The binder covers a mostly helical patch on an ATPase from Gammaproteobacteria, where two stretches of the target chain bring aromatic, small and polar side chains together. It is a 66-residue minibinder that meets this surface with two helices. All structures and binding effects here are computed, and none has been measured.

Target sequence: MTQVFILTGPESCGKTTLATALAGYWSAPLVEEQARSYLLEKGRDNPDFHYQEEDLLRIAERQLEAENHALEQQPARLICDTDLLVLMVWSEVKYGKCEPWIQKQFEHSLRHGQRHYILCDWQIPWQEDELREHPDLHRKELFQRYKQKMNDYGIIYTAVGGSTMQRFRQVYALVAREERAQ

Starting binder: MSEKAREMLEALMLYADRFLEFLREALENGDTSEATKKKARGYGKTLDKWVKELEEQLEEEEEEAQ

Co-folded model of the target and the binder:
Amino acid sequence: MTQVFILTGPESCGKTTLATALAGYWSAPLVEEQARSYLLEKGRDNPDFHYQEEDLLRIAERQLEAENHALEQQPARLICDTDLLVLMVWSEVKYGKCEPWIQKQFEHSLRHGQRHYILCDWQIPWQEDELREHPDLHRKELFQRYKQKMNDYGIIYTAVGGSTMQRFRQVYALVAREERAQ
Amino acid sequence: MSEKAREMLEALMLYADRFLEFLREALENGDTSEATKKKARGYGKTLDKWVKELEEQLEEEEEEAQ
Repeated sequence: MTQVFILTGPESCGKTTLATALAGYWSAPLVEEQARSYLLEKGRDNPDFHYQEEDLLRIAERQLEAENHALEQQPARLICDTDLLVLMVWSEVKYGKCEPWIQKQFEHSLRHGQRHYILCDWQIPWQEDELREHPDLHRKELFQRYKQKMNDYGIIYTAVGGSTMQRFRQVYALVAREERAQ
Repeated sequence: MSEKAREMLEALMLYADRFLEFLREALENGDTSEATKKKARGYGKTLDKWVKELEEQLEEEEEEAQ
């Protein structure tokens, strides 16, 4: 059965860098975050493009399709640069609601396979910086929203922080502990 | 050396060990495919980046110690 590692967390929290390192280390396939490519494609053809709620649904469809495609090969491990959780949080923050299809598909994914959620900490161990206080507070609030959402669904997750190397070591240690416990 | 630098070095060593293992497997199997070459380049790129980050961290620690 494929062990799926989901990297999630606020924007600009280093998910992609960590996902790339883990996929390389385990020689595992990587499912890339689809939001970036989708929005870049739309913006390339229309400079006035502003995404709408419907676009989040289209992104969710792409994200799920990419994950399902990778699972068809039945790899030992799969690294996902996020999943539908990000889209649920994004939709709720932006629109106060989320398309039921996204919620249903996310809930379905939780019932199938072995999923390990890695929550990337927005926080750098850092002294106060007046110029950055507001961006950090926003990402801190988003981090708490991720925690709450996962707790509401009963998802066990591991929060990781620091540089990519430190986060890599934290994931490595988690997997080693689990293997010894078996 | 600080605990942070220690953790970074440990991560670097783990990644380097995996790269070495990858190379041994490729040699044993005679694998010269483009997929293998791409993976080797990926390991090299990550290691290069992590060495630079460790160097920067150690330089910062030296400056703080002065």

Every edit is to the binder and is compared with the best design so far, which at first is the starting sequence.

## Trial 1: K39R and E53F

Q: On helix 2, K39 grazes the target's S27, and E53 grazes its M165. What do K39R and E53F do together?

A: The pair comes out behind in the prediction and is dropped. No reliable pose emerges, so contacts cannot say which edit is responsible.

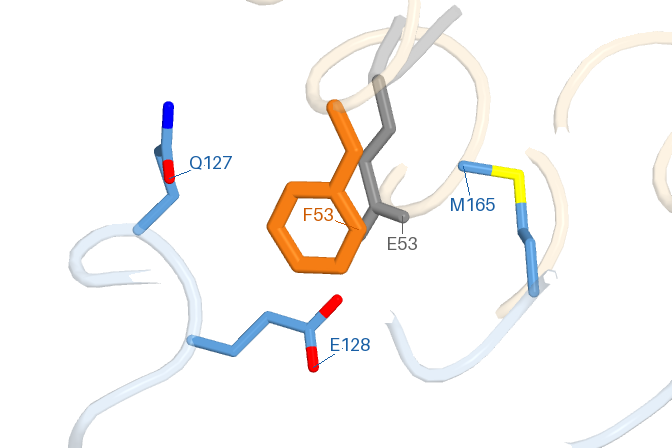
E53F near target Q127, E128 and M165, with the old side chain gray, the new one orange and target residues blue. Throughout, dashed lines are the polar contacts of just the one model drawn; the text follows the consensus of the predictions, so the two can differ.

## Trial 2: Y15L

Q: Y15, on helix 1, rests against the target's A21, Y25 and F168 and hydrogen-bonds to A21's backbone. How does Y15L fare?

A: It is a far poorer predicted binder, with no dependable pose, and Y15 stays. Leucine lacks both the ring and the hydroxyl, and either could matter.

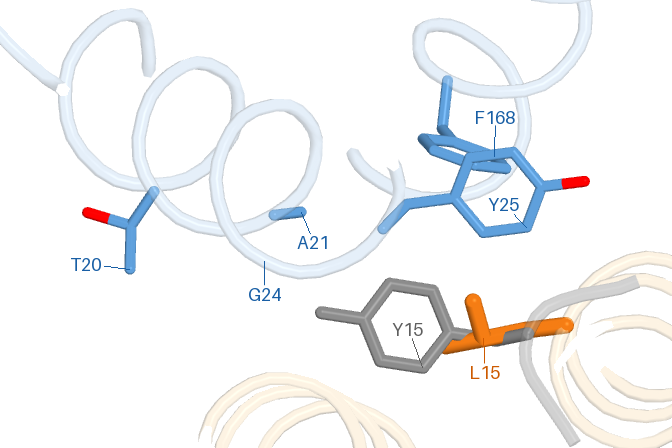
Y15L with target T20, A21, G24, Y25 and F168.

## Trial 3: Y15F

Q: What about Y15F, which keeps the ring that meets target A21, Y25 and F168 but removes the hydroxyl?

A: This is predicted to be harmful and is discarded. The pose is uncertain, but the result suggests that the hydroxyl's bond to A21 is valuable.

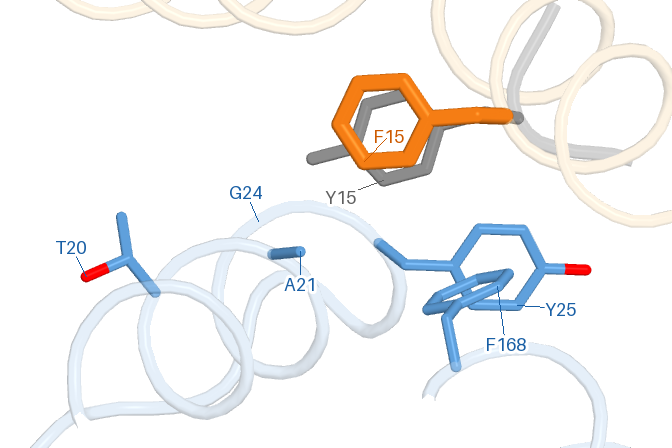
Y15F beside target T20, A21, G24, Y25 and F168.

## Trial 4: M8F and W50L

Q: The binder's M8 leans on target M165, while W50 covers A21, T164, M165 and F168. What follows from M8F with W50L?

A: The variant is a poorer predicted binder and is set aside. Losing tryptophan's broad face may cost packing, but the pose is unreliable and the edits cannot be separated.

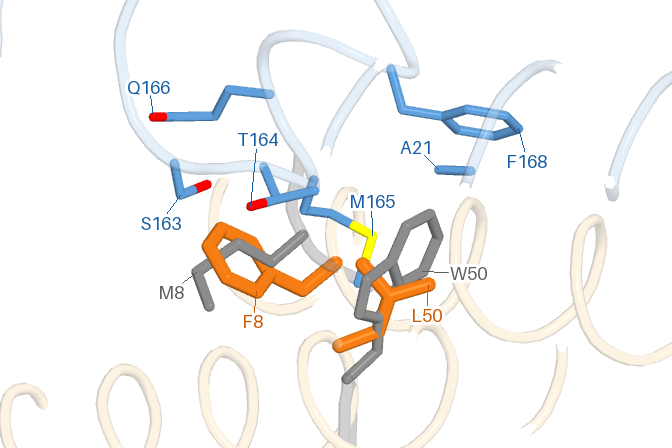
W50L and M8F with target A21, S163, T164, M165, Q166 and F168.

## Trial 5: E10D and K39R

Q: E10, on helix 1, forms a salt bridge with target R169, and K39 only brushes S27. How do E10D and K39R perform?

A: They come out ahead in the prediction, and both are kept. D10 preserves the salt bridge, while R39 packs against S27 and hydrogen-bonds to it. Arginine's reach may help, though neither edit is tested alone.

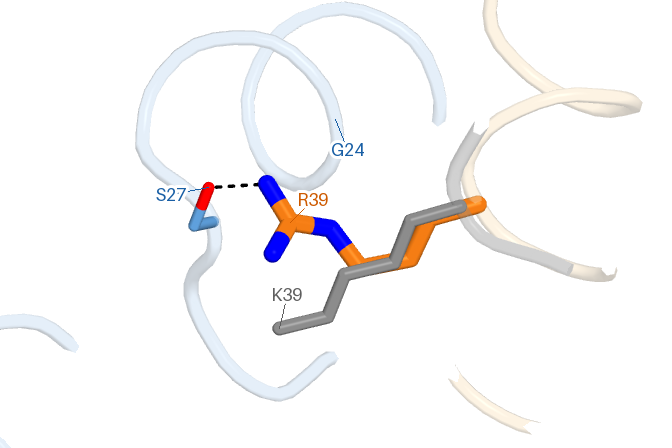
K39R beside target G24 and S27.

## Trial 6: Y43E

Q: Y43, on helix 2, lies over target G24 and hydrogen-bonds to its backbone. What does Y43E do?

A: It is predicted to be harmful, so Y43 remains. E43 still touches G24, but the hydrogen bond to that residue now comes from R39. The binder's L14 loses target F168, and Y15 loses its bond to A21. A negative charge probably sits badly against the backbone carbonyls here.

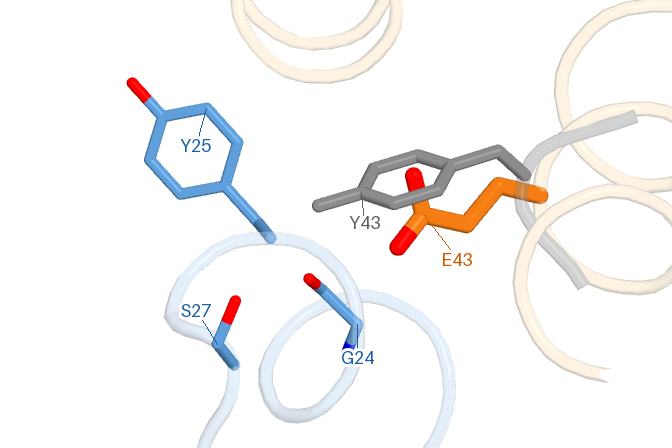
Y43E with target G24, Y25 and S27.

## Trial 7: R18L

Q: R18, on helix 1, packs against target Y25 and hydrogen-bonds to its backbone. What is the effect of R18L?

A: The design falls far behind in the prediction and is dropped. There is no trustworthy pose to inspect, but leucine may be too short or too nonpolar.

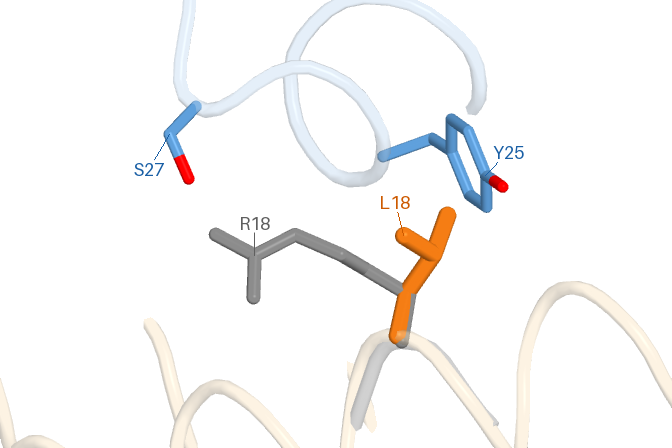
R18L, laid onto the earlier design's pose, with target Y25 and S27.

## Trial 8: L14I

Q: L14, on helix 1, touches the target's F168 and Y172. What happens with its isomer, in L14I?

A: The edit is predicted to be helpful and is carried forward. I14 keeps those contacts and adds Y25, so its branching seems to fit this aromatic cluster better. The binder's Y15 also gains a bond to Y25's backbone, and E53 settles against M165.

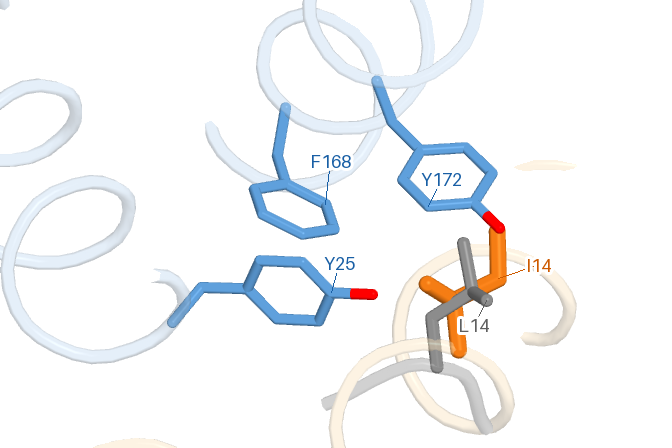
L14I among target Y25, F168 and Y172.

## Trial 9: Y43M

Q: Y43 now hydrogen-bonds to the backbone of target G24 and Y25. How does Y43M compare?

A: It gives a better predicted binder and is kept. M43 packs on G24, and R39 takes over the backbone bonds, giving up its bond to S27. Y15 loses its bond to Y25. A flexible, uncharged side chain may cover the glycine while leaving room for arginine.

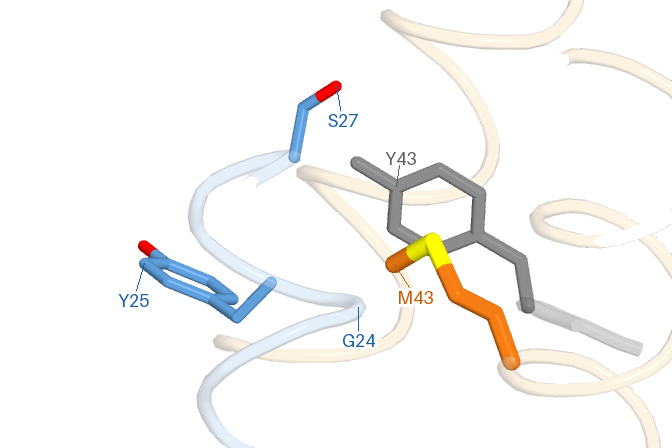
Y43M with target G24, Y25 and S27.

## Trial 10: R18K

Q: R18 still packs on target Y25 and bonds to its backbone. What does R18K change?

A: It comes out ahead in the prediction and joins the best design so far. K18 keeps the packing without the hydrogen bond, so that bond appears dispensable. The contacts do not explain the gain.

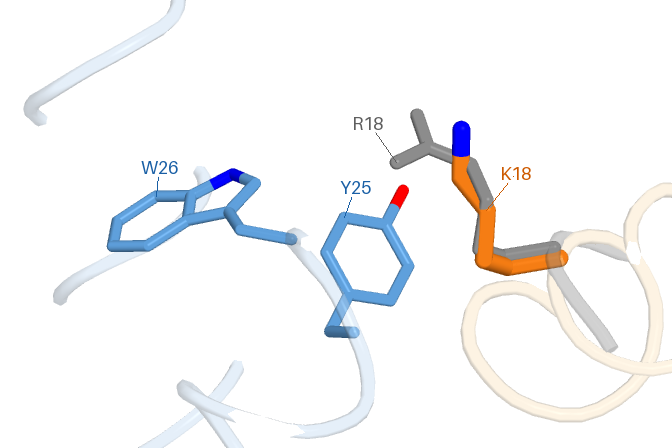
R18K beside target Y25 and W26.

## Trial 11: Y15F and M43Y

Q: Y15 bonds to target A21 and packs on A21, Y25 and F168, while M43 covers G24. What comes of Y15F with M43Y?

A: The combination is predicted to be very harmful and is rejected. F15 retains Y25 and F168 but loses A21 entirely. Y43 bonds to Y25's backbone, R39 trades its backbone bonds for one to S27, and W50 loses T164. Both edits probably contribute, given trials 3 and 9.

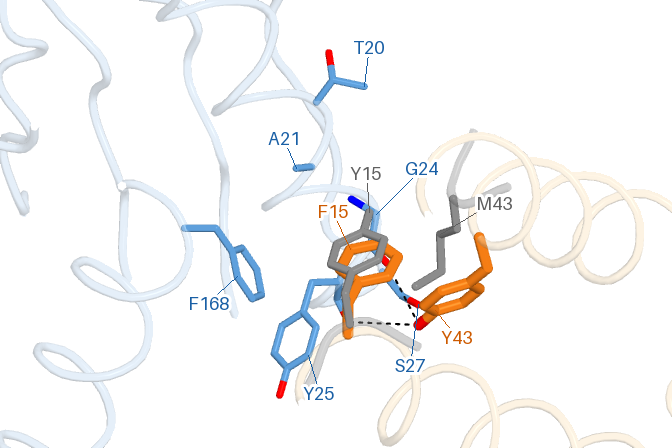
Y15F and M43Y with target T20, A21, G24, Y25, S27 and F168.

## Trial 12: K18L

Q: K18 rests against target Y25. What does K18L do in this setting?

A: The result is a poorer predicted binder, and lysine stays. L18 also packs on Y25, so the contacts give no clear cause. Since leucine trails both arginine and lysine, length or positive charge probably matters.

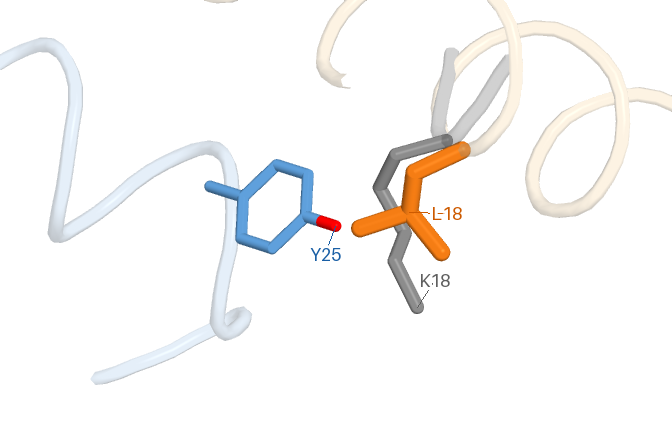
K18L beside target Y25.

## Trial 13: E55K

Q: E55, on helix 2, has no lasting contact with the target. What does reversing its charge with E55K do?

A: The edit is predicted to be helpful and is retained. K55 makes no lasting contact either, so the interface offers no explanation. A better charge balance on this glutamate-rich helix is one possibility.

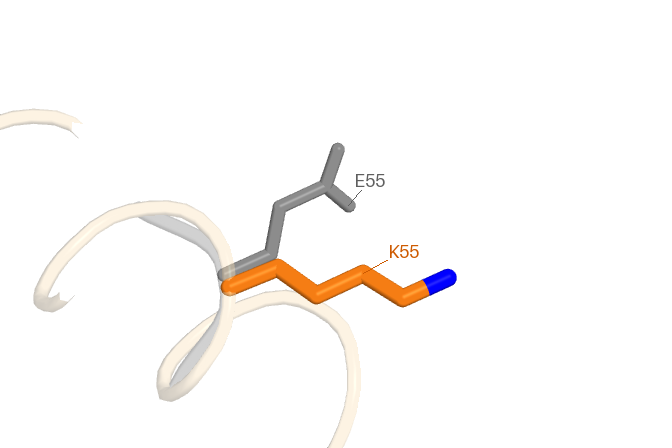
E55K, with no target residue close enough to be drawn.

## Trial 14: Y15V and W50F

Q: The binder's Y15 and W50 both touch target A21 and F168, with Y15 also reaching Y25, and W50 reaching T164 and M165. How do Y15V and W50F fare?

A: They come out far behind in the prediction, and neither is kept. V15 holds only F168, F50 loses A21, and the binder's E7 loses its hydrogen bond to Q166. Other contacts appear, including binder T46 against A21, but the smaller side chains probably leave the interface underfilled. Their separate effects are unknown.

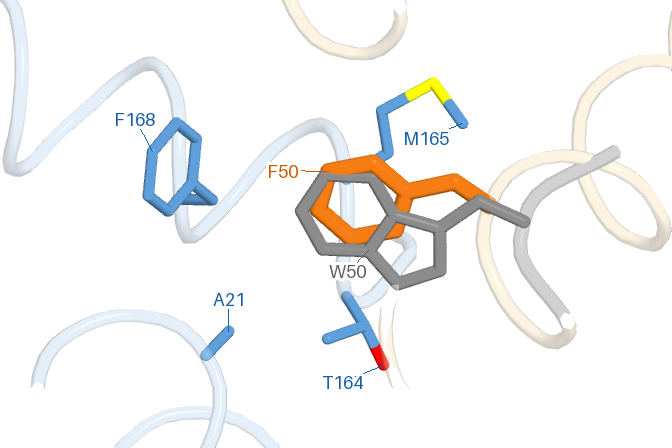
W50F with target A21, T164, M165 and F168.

## Trial 15: E53D

Q: E53 makes only glancing contact with target M165. Does shortening it with E53D matter?

A: The edit is predicted to be harmless but brings no gain, so E53 stays. D53 grazes M165 in the same way, suggesting that the length of this acid matters little.

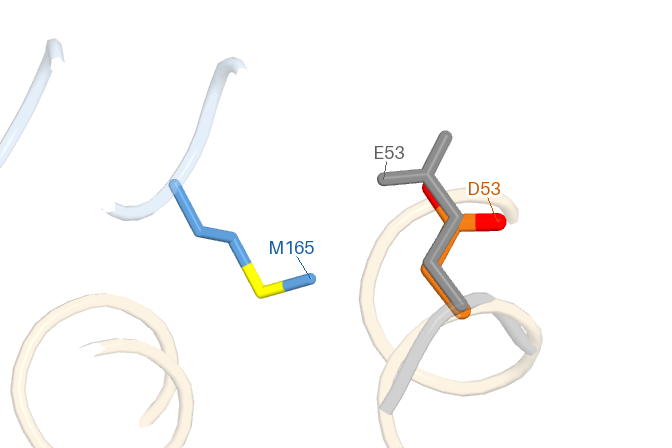
E53D near target M165.

## Trial 16: A11I

Q: A11, on helix 1, sits against target M165. What does the bulkier A11I do?

A: It makes a poorer predicted binder and is dropped. I11 touches both M165 and R169, but its neighbours lose ground: E7's bond to Q166, D10's salt bridge to R169 and I14's packing on F168 all disappear. Despite new contacts from helix 2, the bulk seems to push helix 1 out of place.

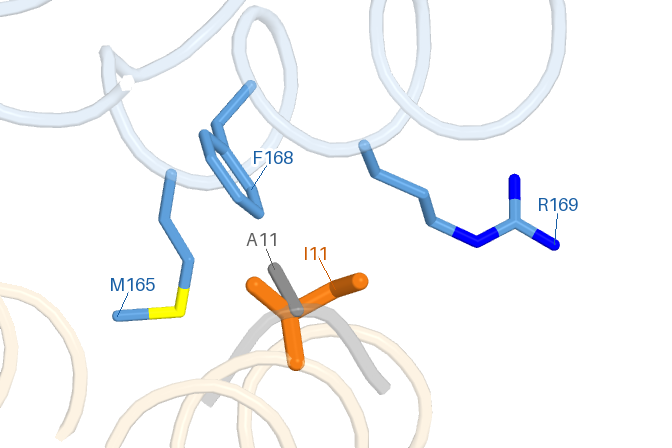
A11I with target M165, F168 and R169.

## What this target wants

The best design overall comes from trial 13 and carries E10D, L14I, R18K, K39R, Y43M and E55K. It is a far better predicted binder than the start, with a confidently modelled interface.

Final binder: MSEKAREMLDALMIYADKFLEFLREALENGDTSEATKKRARGMGKTLDKWVKELKEQLEEEEEEAQ

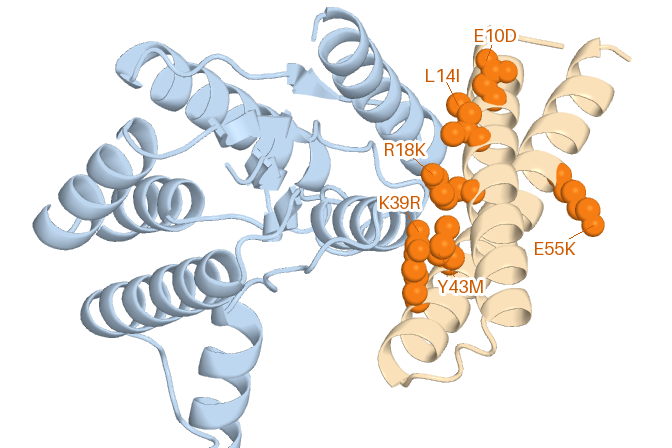
The final complex, with the target pale blue, the binder pale orange and side chains that differ from the start as orange spheres.

The predictions favor a hydrophobic centre over the target's A21, Y25, M165, F168 and Y172. Binder position 15 wants tyrosine, whose ring packs while its hydroxyl can reach A21's backbone, and position 14 prefers isoleucine to leucine. W50 spreads widely across the patch and M8 covers M165, though neither is edited alone.

Around that centre, the predictions favor lysine at 18 against target Y25, and methionine at 43 over G24, with R39 bonding to the nearby backbone. At the other edge, D10 pairs with target R169, while K4 and E7 meet Q166. Lysine at 55 is favored without any steady contact.

The predictions argue against replacing Y15, or placing leucine at 18, glutamate at 43 or isoleucine at 11, where the small alanine appears to let helix 1 sit close to the target.